Student: The target is a bacterial uridine kinase, an enzyme that phosphorylates uridine. Its sequence is: MKTSRPLVIGLAGGTGSGKTTVARALLRSAGEGNAVLLPQDAYYREQADLPFEARELTNYDEPSAFDTELLVRHVDQLLSGEAVERPVYDFAQHNRAPDTVLTPSAPVVIVEGILVLHDVALRERMRLKVFVDAPPDERFIRRLERDVNERGRSAQSVIAQYRRTVKPMHDLFIEPTKQHADLILPEGGSNRVALEVLTSYVDSFLRARAEAARAKAEA

The starting binder is this nanobody: EVQLVESGGGLVQPGGSLRLSCAASGRIDEILAMAWYRQAPGKGRELVAGINIFDTTEYADSVKGRFTISRDNAKNTLYLQMNSLRPEDTAVYYCVADNQYYQPGHIVLNSPSVYWGQGTLVTVSS

Structure prediction before any mutation:
Amino acid sequence: MKTSRPLVIGLAGGTGSGKTTVARALLRSAGEGNAVLLPQDAYYREQADLPFEARELTNYDEPSAFDTELLVRHVDQLLSGEAVERPVYDFAQHNRAPDTVLTPSAPVVIVEGILVLHDVALRERMRLKVFVDAPPDERFIRRLERDVNERGRSAQSVIAQYRRTVKPMHDLFIEPTKQHADLILPEGGSNRVALEVLTSYVDSFLRARAEAARAKAEA
Amino acid sequence: EVQLVESGGGLVQPGGSLRLSCAASGRIDEILAMAWYRQAPGKGRELVAGINIFDTTEYADSVKGRFTISRDNAKNTLYLQMNSLRPEDTAVYYCVADNQYYQPGHIVLNSPSVYWGQGTLVTVSS
């Protein structure tokens, strides 16, 4: 395993699959300063030139909704040892926020999102490609509960959006990207054995990198 | 869903102490950082103290050495021990959680990844 360059992990799955839980487990396993997270949903395209009503109608589940060029550029900067100004997206305003998050380079870079395995350029940067799988009914229930209970949406609104864009886009663009995954994690973040395998892979990389760094320093 | 419920605020004399608590419930397994923010009358919200999933803490300069942030993972509760209280510490104190951003001093206040409690009032007055 080449350890002189950061390990880039792509972490995909449908809405409500548990991707964020898996990402958190990887961050904890790597340890502070050893991993960074680039959530794809922070990289939606800026829509400042559209009125709010038009921004509300954007299909946020299709590949073109994401500023993939920026995400790829940020991955390349992190791979070269540079920090990036990661964008922040305001979902209430359906637009990029003016704030950014300074994200330093790290030995492990996690790129997480529904469509991170869709784009060829982005996939080419990944050493490990993971698809977090969950049954569609469980994914929908998790999304409905989150959006109703935490984001102030009506159940009717969530159902309408799911039927109109979320499910069709999942079937068309997200689910097929499973074919690109090196690993498929069933049961989302609740599969503790699968998480253990994944975190062990990261631990092995970090140990090998530390050993290589010591050997270089002694030479 | 993440729900945050603060308690422990009240009236205290200068030099006194209070301990704030924040009970977290819901989908807490996705939280990367938690913090206390405060808002004095007529002022904006400012960071008081934060803690991330690695137990790394950060404090505002104005409270260093007087306040201590901690958490009890078994109870899913965040604490703020406030000692040597001053009148300028008078504010509504908010518990905050973030599931995208694990540097505790850098919570983006309007981000949808950020959950806020209702706040608890601390008044430091003679």

Numbering each chain sequentially, without an antibody scheme, where is the site?

Tutor: It spans the target's helix from T20 to R28, the loop at G31 and E32, strand residues V36 and L37, and parts of the stretch from R86 to P104. All structures and binding outcomes here are computed predictions, not laboratory measurements.

Student: What does N52G/N110Y do to the nanobody?

Tutor: It scores below the start, which remains our incumbent, the best design so far. Binder N52, in CDR2, hydrogen-bonds to target E32, while N110, in CDR3, has no steady partner. The mutant cannot be placed reliably, so losing that bond is only a possible cause.

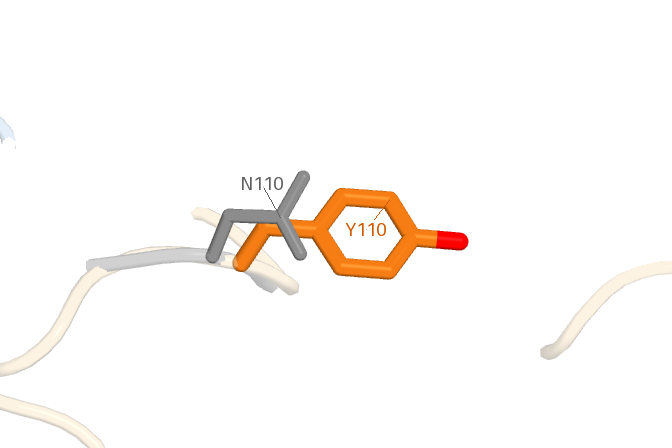
N110Y is laid onto the earlier pose, with the old side chain gray, the new one orange, and no target residue (blue in other close-ups) near enough to draw. Each close-up shows one of several predicted models, with close polar atoms joined by dashes; the text follows the consensus of the predictions, so the two can differ.

Student: And L32F/F54L?

Tutor: The predicted effect is negative. In the incumbent, CDR1's L32 rests against target R24 and L27, and CDR2's F54 covers target L27, R28, G31 and E32. The mutant's pose is uncertain. Both replacements are hydrophobic, which suggests that shape matters too.

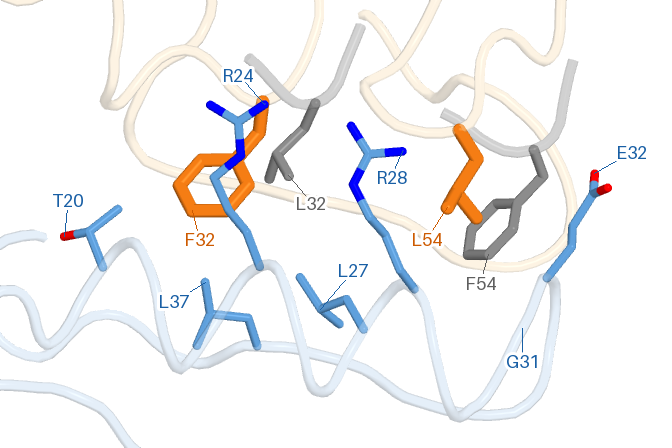
L32F/F54L is shown with target T20, R24, L27, R28, G31, E32 and L37.

Student: What about L32Y/F54E?

Tutor: That brings a large predicted loss, with no dependable pose. Tyrosine may be too bulky against the helix, and glutamate would put negative charge near target E32, but their effects cannot be separated.

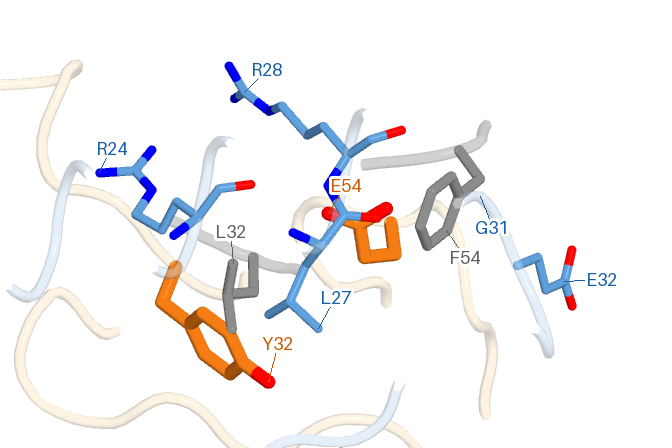
L32Y/F54E is shown with target R24, L27, R28, G31 and E32.

Student: How does I31E/Q100W fare?

Tutor: It scores about level with the incumbent and is not kept. In CDR1, I31 has no steady contact, whereas E31 forms a salt bridge with target R28. In CDR3, Q100 grazes target P39, D41 and R86, and W100 merely brushes R24 and L37. The pose shifts and binder Y101 leaves target V101, perhaps offsetting the new bridge.

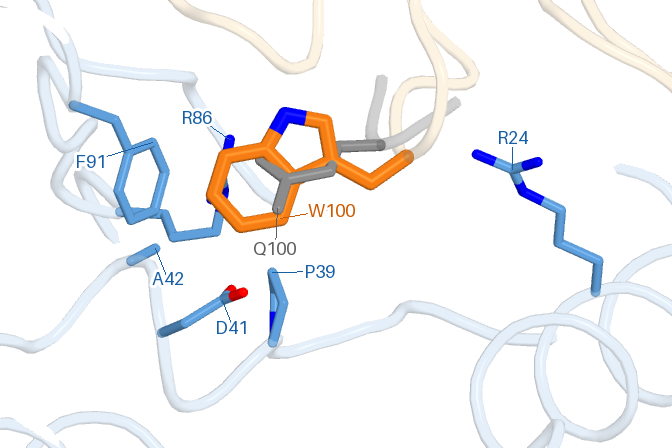
Q100W is shown with target R24, P39, D41, A42, R86 and F91.

Student: What happens with E30R/F54I?

Tutor: It scores far below the incumbent. The edits reverse the charge of CDR1's E30, which lies against target T20, and remove the binder's ring beside target L27. Either could hurt, and the new contacts are too uncertain to say which.

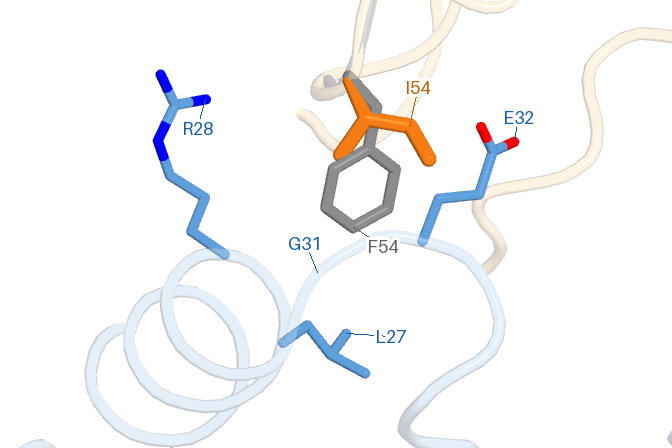
F54I is laid onto the earlier pose beside target L27, R28, G31 and E32.

Student: And Q100S/Q103N, in CDR3?

Tutor: This mutant underperforms in silico. Binder Q100 only skims the target, as does Q103 near target L102 and P104. The shorter side chains yield no trustworthy pose, and such faint contacts do not explain the loss.

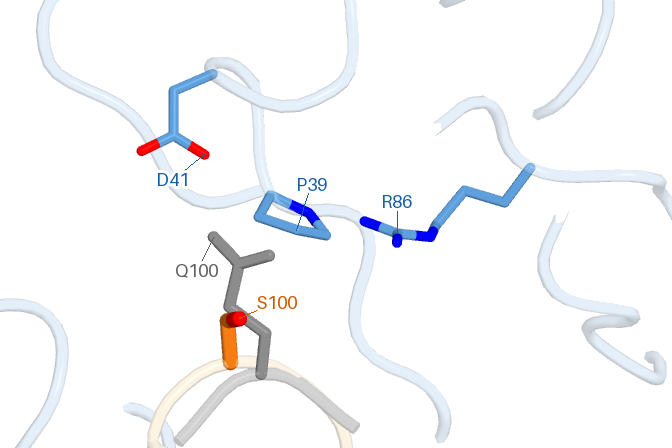
Q100S is shown with target P39, D41 and R86.

Student: What does L32E/P112L do?

Tutor: It is predicted to impair binding. Binder L32 meets target R24 and L27, and P112, in CDR3, sits against target F91. The mutant's placement is unresolved, but a charge beside target L27 or the loss of proline's rigidity could be costly.

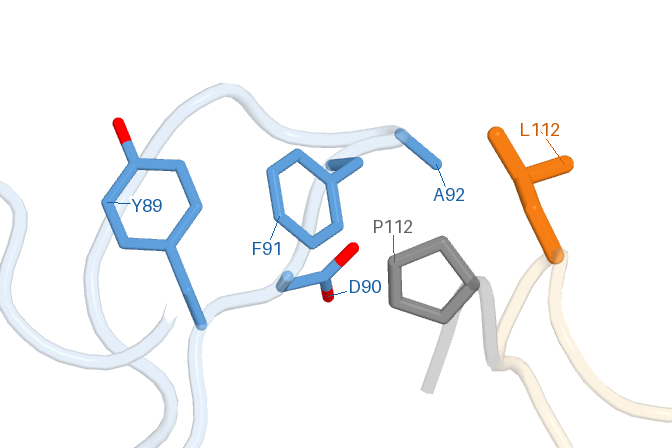
P112L is shown with target Y89, D90, F91 and A92.

Student: And L32M?

Tutor: It scores above the start and becomes the incumbent. Methionine keeps leucine's contacts with target R24 and L27, while binder D29 settles against target T21 and binder Q100 against target P39. A flexible, unbranched hydrophobic chain may let its neighbours seat more closely.

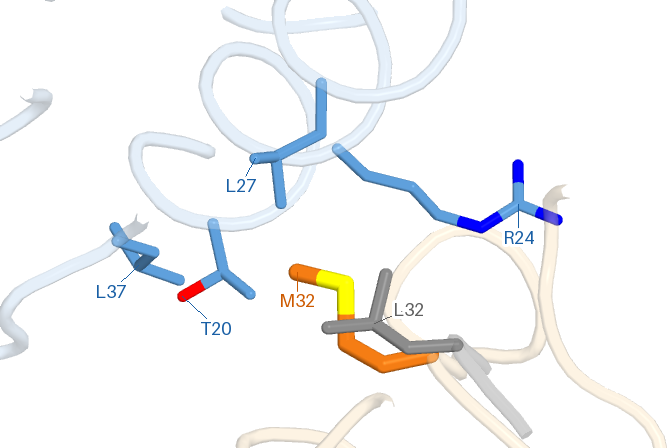
L32M is shown with target T20, R24, L27 and L37.

Student: What comes of F54W/P104T?

Tutor: A predicted gain, and both edits are carried forward. Like F54, W54 covers target L27, G31 and E32, but it also hydrogen-bonds to the L27 backbone, plausibly through its ring NH. Binder position 104, in CDR3, has no steady contact before or after. Nearby Y102, however, gains packing against target V36 and L37 and a hydrogen bond to the L37 backbone. Removing proline may let the loop adjust, so either edit could contribute.

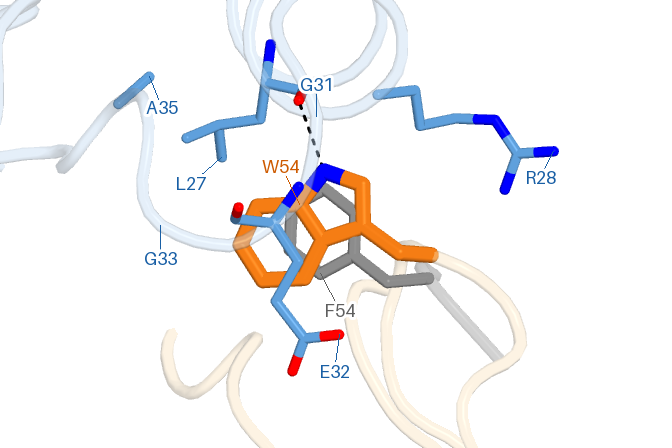
F54W is shown with target L27, R28, G31, E32, G33 and A35.

Student: How about Y101F/Q103P, in CDR3?

Tutor: It outperforms the incumbent in silico and replaces it. Where binder Y101 touches target V101, F101 instead nestles against target L27, V36 and L37, a hydrophobic patch that may suit a ring without a hydroxyl. Binder Q103 hardly reaches the target, but P103 rests on target V101 and P104, and binder Y102 also meets V101. This packing seems to outweigh what is lost: binder N52 and Q100 give up hydrogen bonds to target E32 and D41, and Y102 leaves target L27.

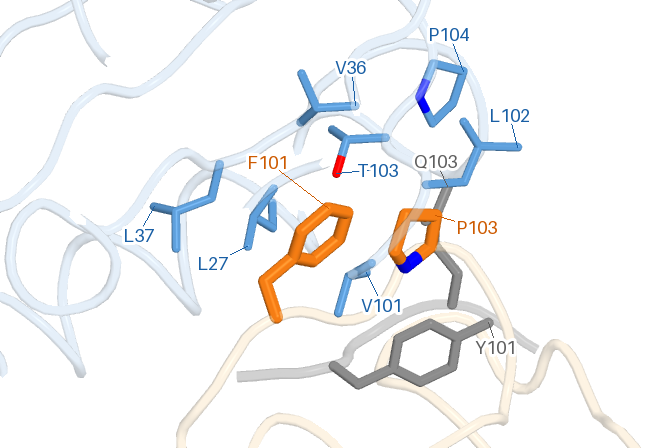
Y101F/Q103P is shown with target L27, V36, L37 and V101 through P104.

Student: What does M32E/V108N do?

Tutor: The predicted effect is strongly negative. Binder M32 lies along target A23, R24 and L27, whereas glutamate finds no steady contact. CDR3's V108 leans on target V88 and D99, while asparagine only grazes D99. The pose shifts, and binder D29 and E30 lose contacts with the helix. Polar replacements appear to undo the packing, despite some new contacts elsewhere.

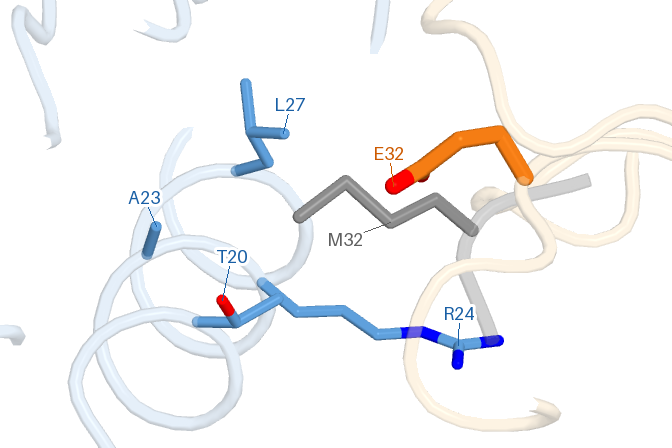
M32E is shown with target T20, A23, R24 and L27.

Student: And F101V?

Tutor: It scores far below the incumbent. Valine still reaches target L27 but not V36 or L37, and binder P103 loses target V101. As this edit stands alone, it suggests that a small hydrophobic side chain cannot span the patch.

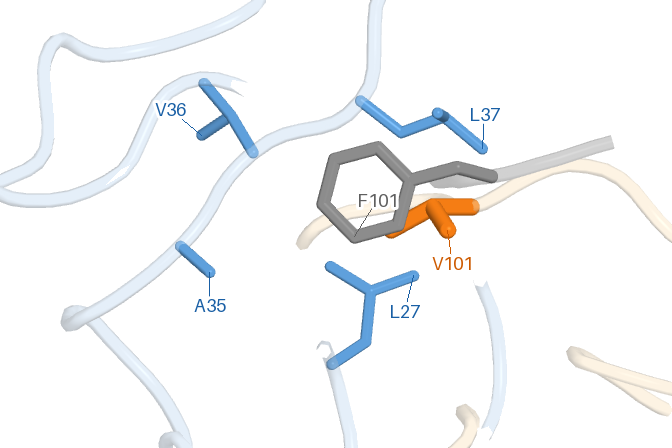
F101V is shown with target L27, A35, V36 and L37.

Student: What about F101T?

Tutor: The predicted loss is large. Threonine holds none of phenylalanine's contacts with target L27, V36 and L37, probably being too small and polar. The pose shifts, bringing binder R27 near the like-charged target R146.

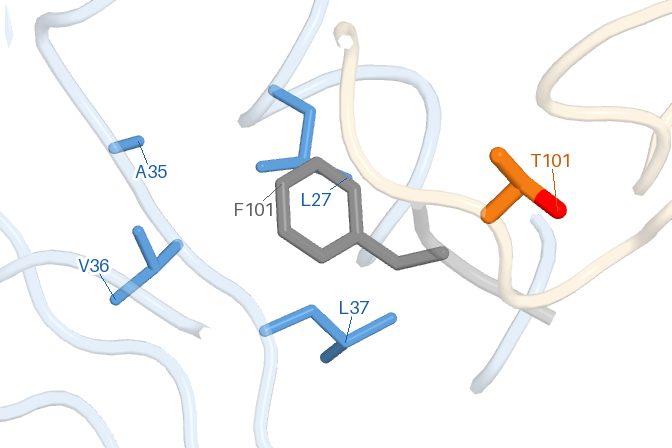
F101T is shown with target L27, A35, V36 and L37.

Student: How does D29T/M32Q fare?

Tutor: It is predicted to impair binding severely. Binder D29 touches and hydrogen-bonds to target T21, while threonine has no steady partner. Glutamine, though near methionine in size, only brushes target R24. Binder E30 also loses target T20 and T21, so together the edits seem to loosen CDR1 from the helix.

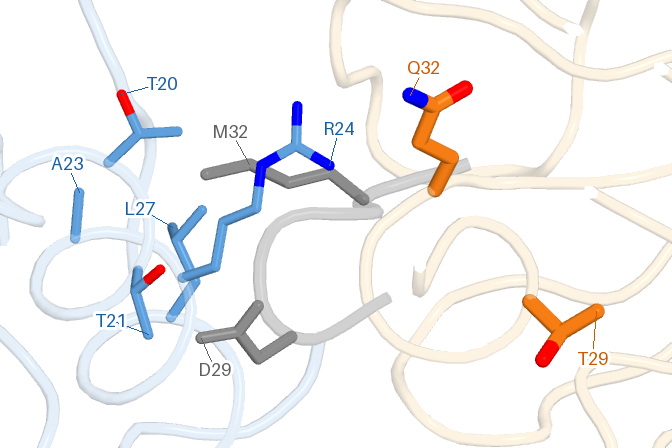
D29T/M32Q is shown with target T20, T21, A23, R24 and L27.

Student: And P103Y?

Tutor: It underperforms in silico by a wide margin. Proline rests on target V101 and P104, whereas tyrosine meets target V36, T103 and P104 and hydrogen-bonds to the L37 backbone. But the pose shifts, binder F101 loses target V36, and binder M32 loses target A23. The bulky ring may displace better packing, which even a new salt bridge from binder R27 to target E150 does not repay.

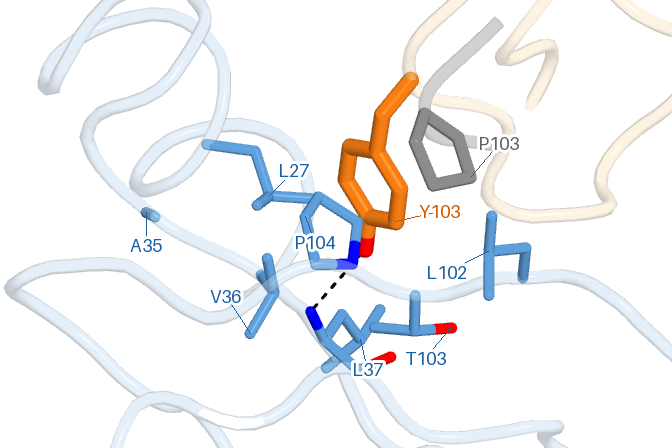
P103Y is shown with target L27, A35, V36, L37, L102, T103 and P104.

Student: Which design is best overall?

Tutor: The one carrying L32M/F54W/Y101F/Q103P/P104T. It scores far above the start, and its interface is predicted with moderate confidence. Its sequence is: EVQLVESGGGLVQPGGSLRLSCAASGRIDEIMAMAWYRQAPGKGRELVAGINIWDTTEYADSVKGRFTISRDNAKNTLYLQMNSLRPEDTAVYYCVADNQFYPTGHIVLNSPSVYWGQGTLVTVSS

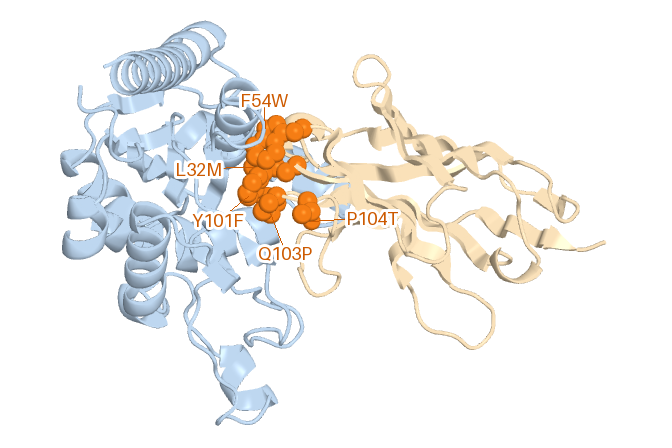
The final complex shows the target in pale blue and the binder in pale orange, with side chains changed from the start as orange spheres.

Student: So what does this target want from a binder?

Tutor: The predictions favor hydrophobic side chains gathered around target L27: a flexible methionine at binder position 32, an aromatic ring at 54, where tryptophan adds a backbone hydrogen bond, and phenylalanine at 101 to reach target V36 and L37. At binder position 103, they prefer compact proline to tyrosine. Around this core, binder D29 and E30 hold the helix at target T20 and T21, while binder V108, N110 and P112 cover target V88, D90, F91 and D99.

They disfavor small side chains at binder position 101 and, on the weaker evidence of paired edits, polar residues at 32 and non-aromatic ones at 54. In these models, a new salt bridge brings no net gain when the pose shifts and existing packing is lost.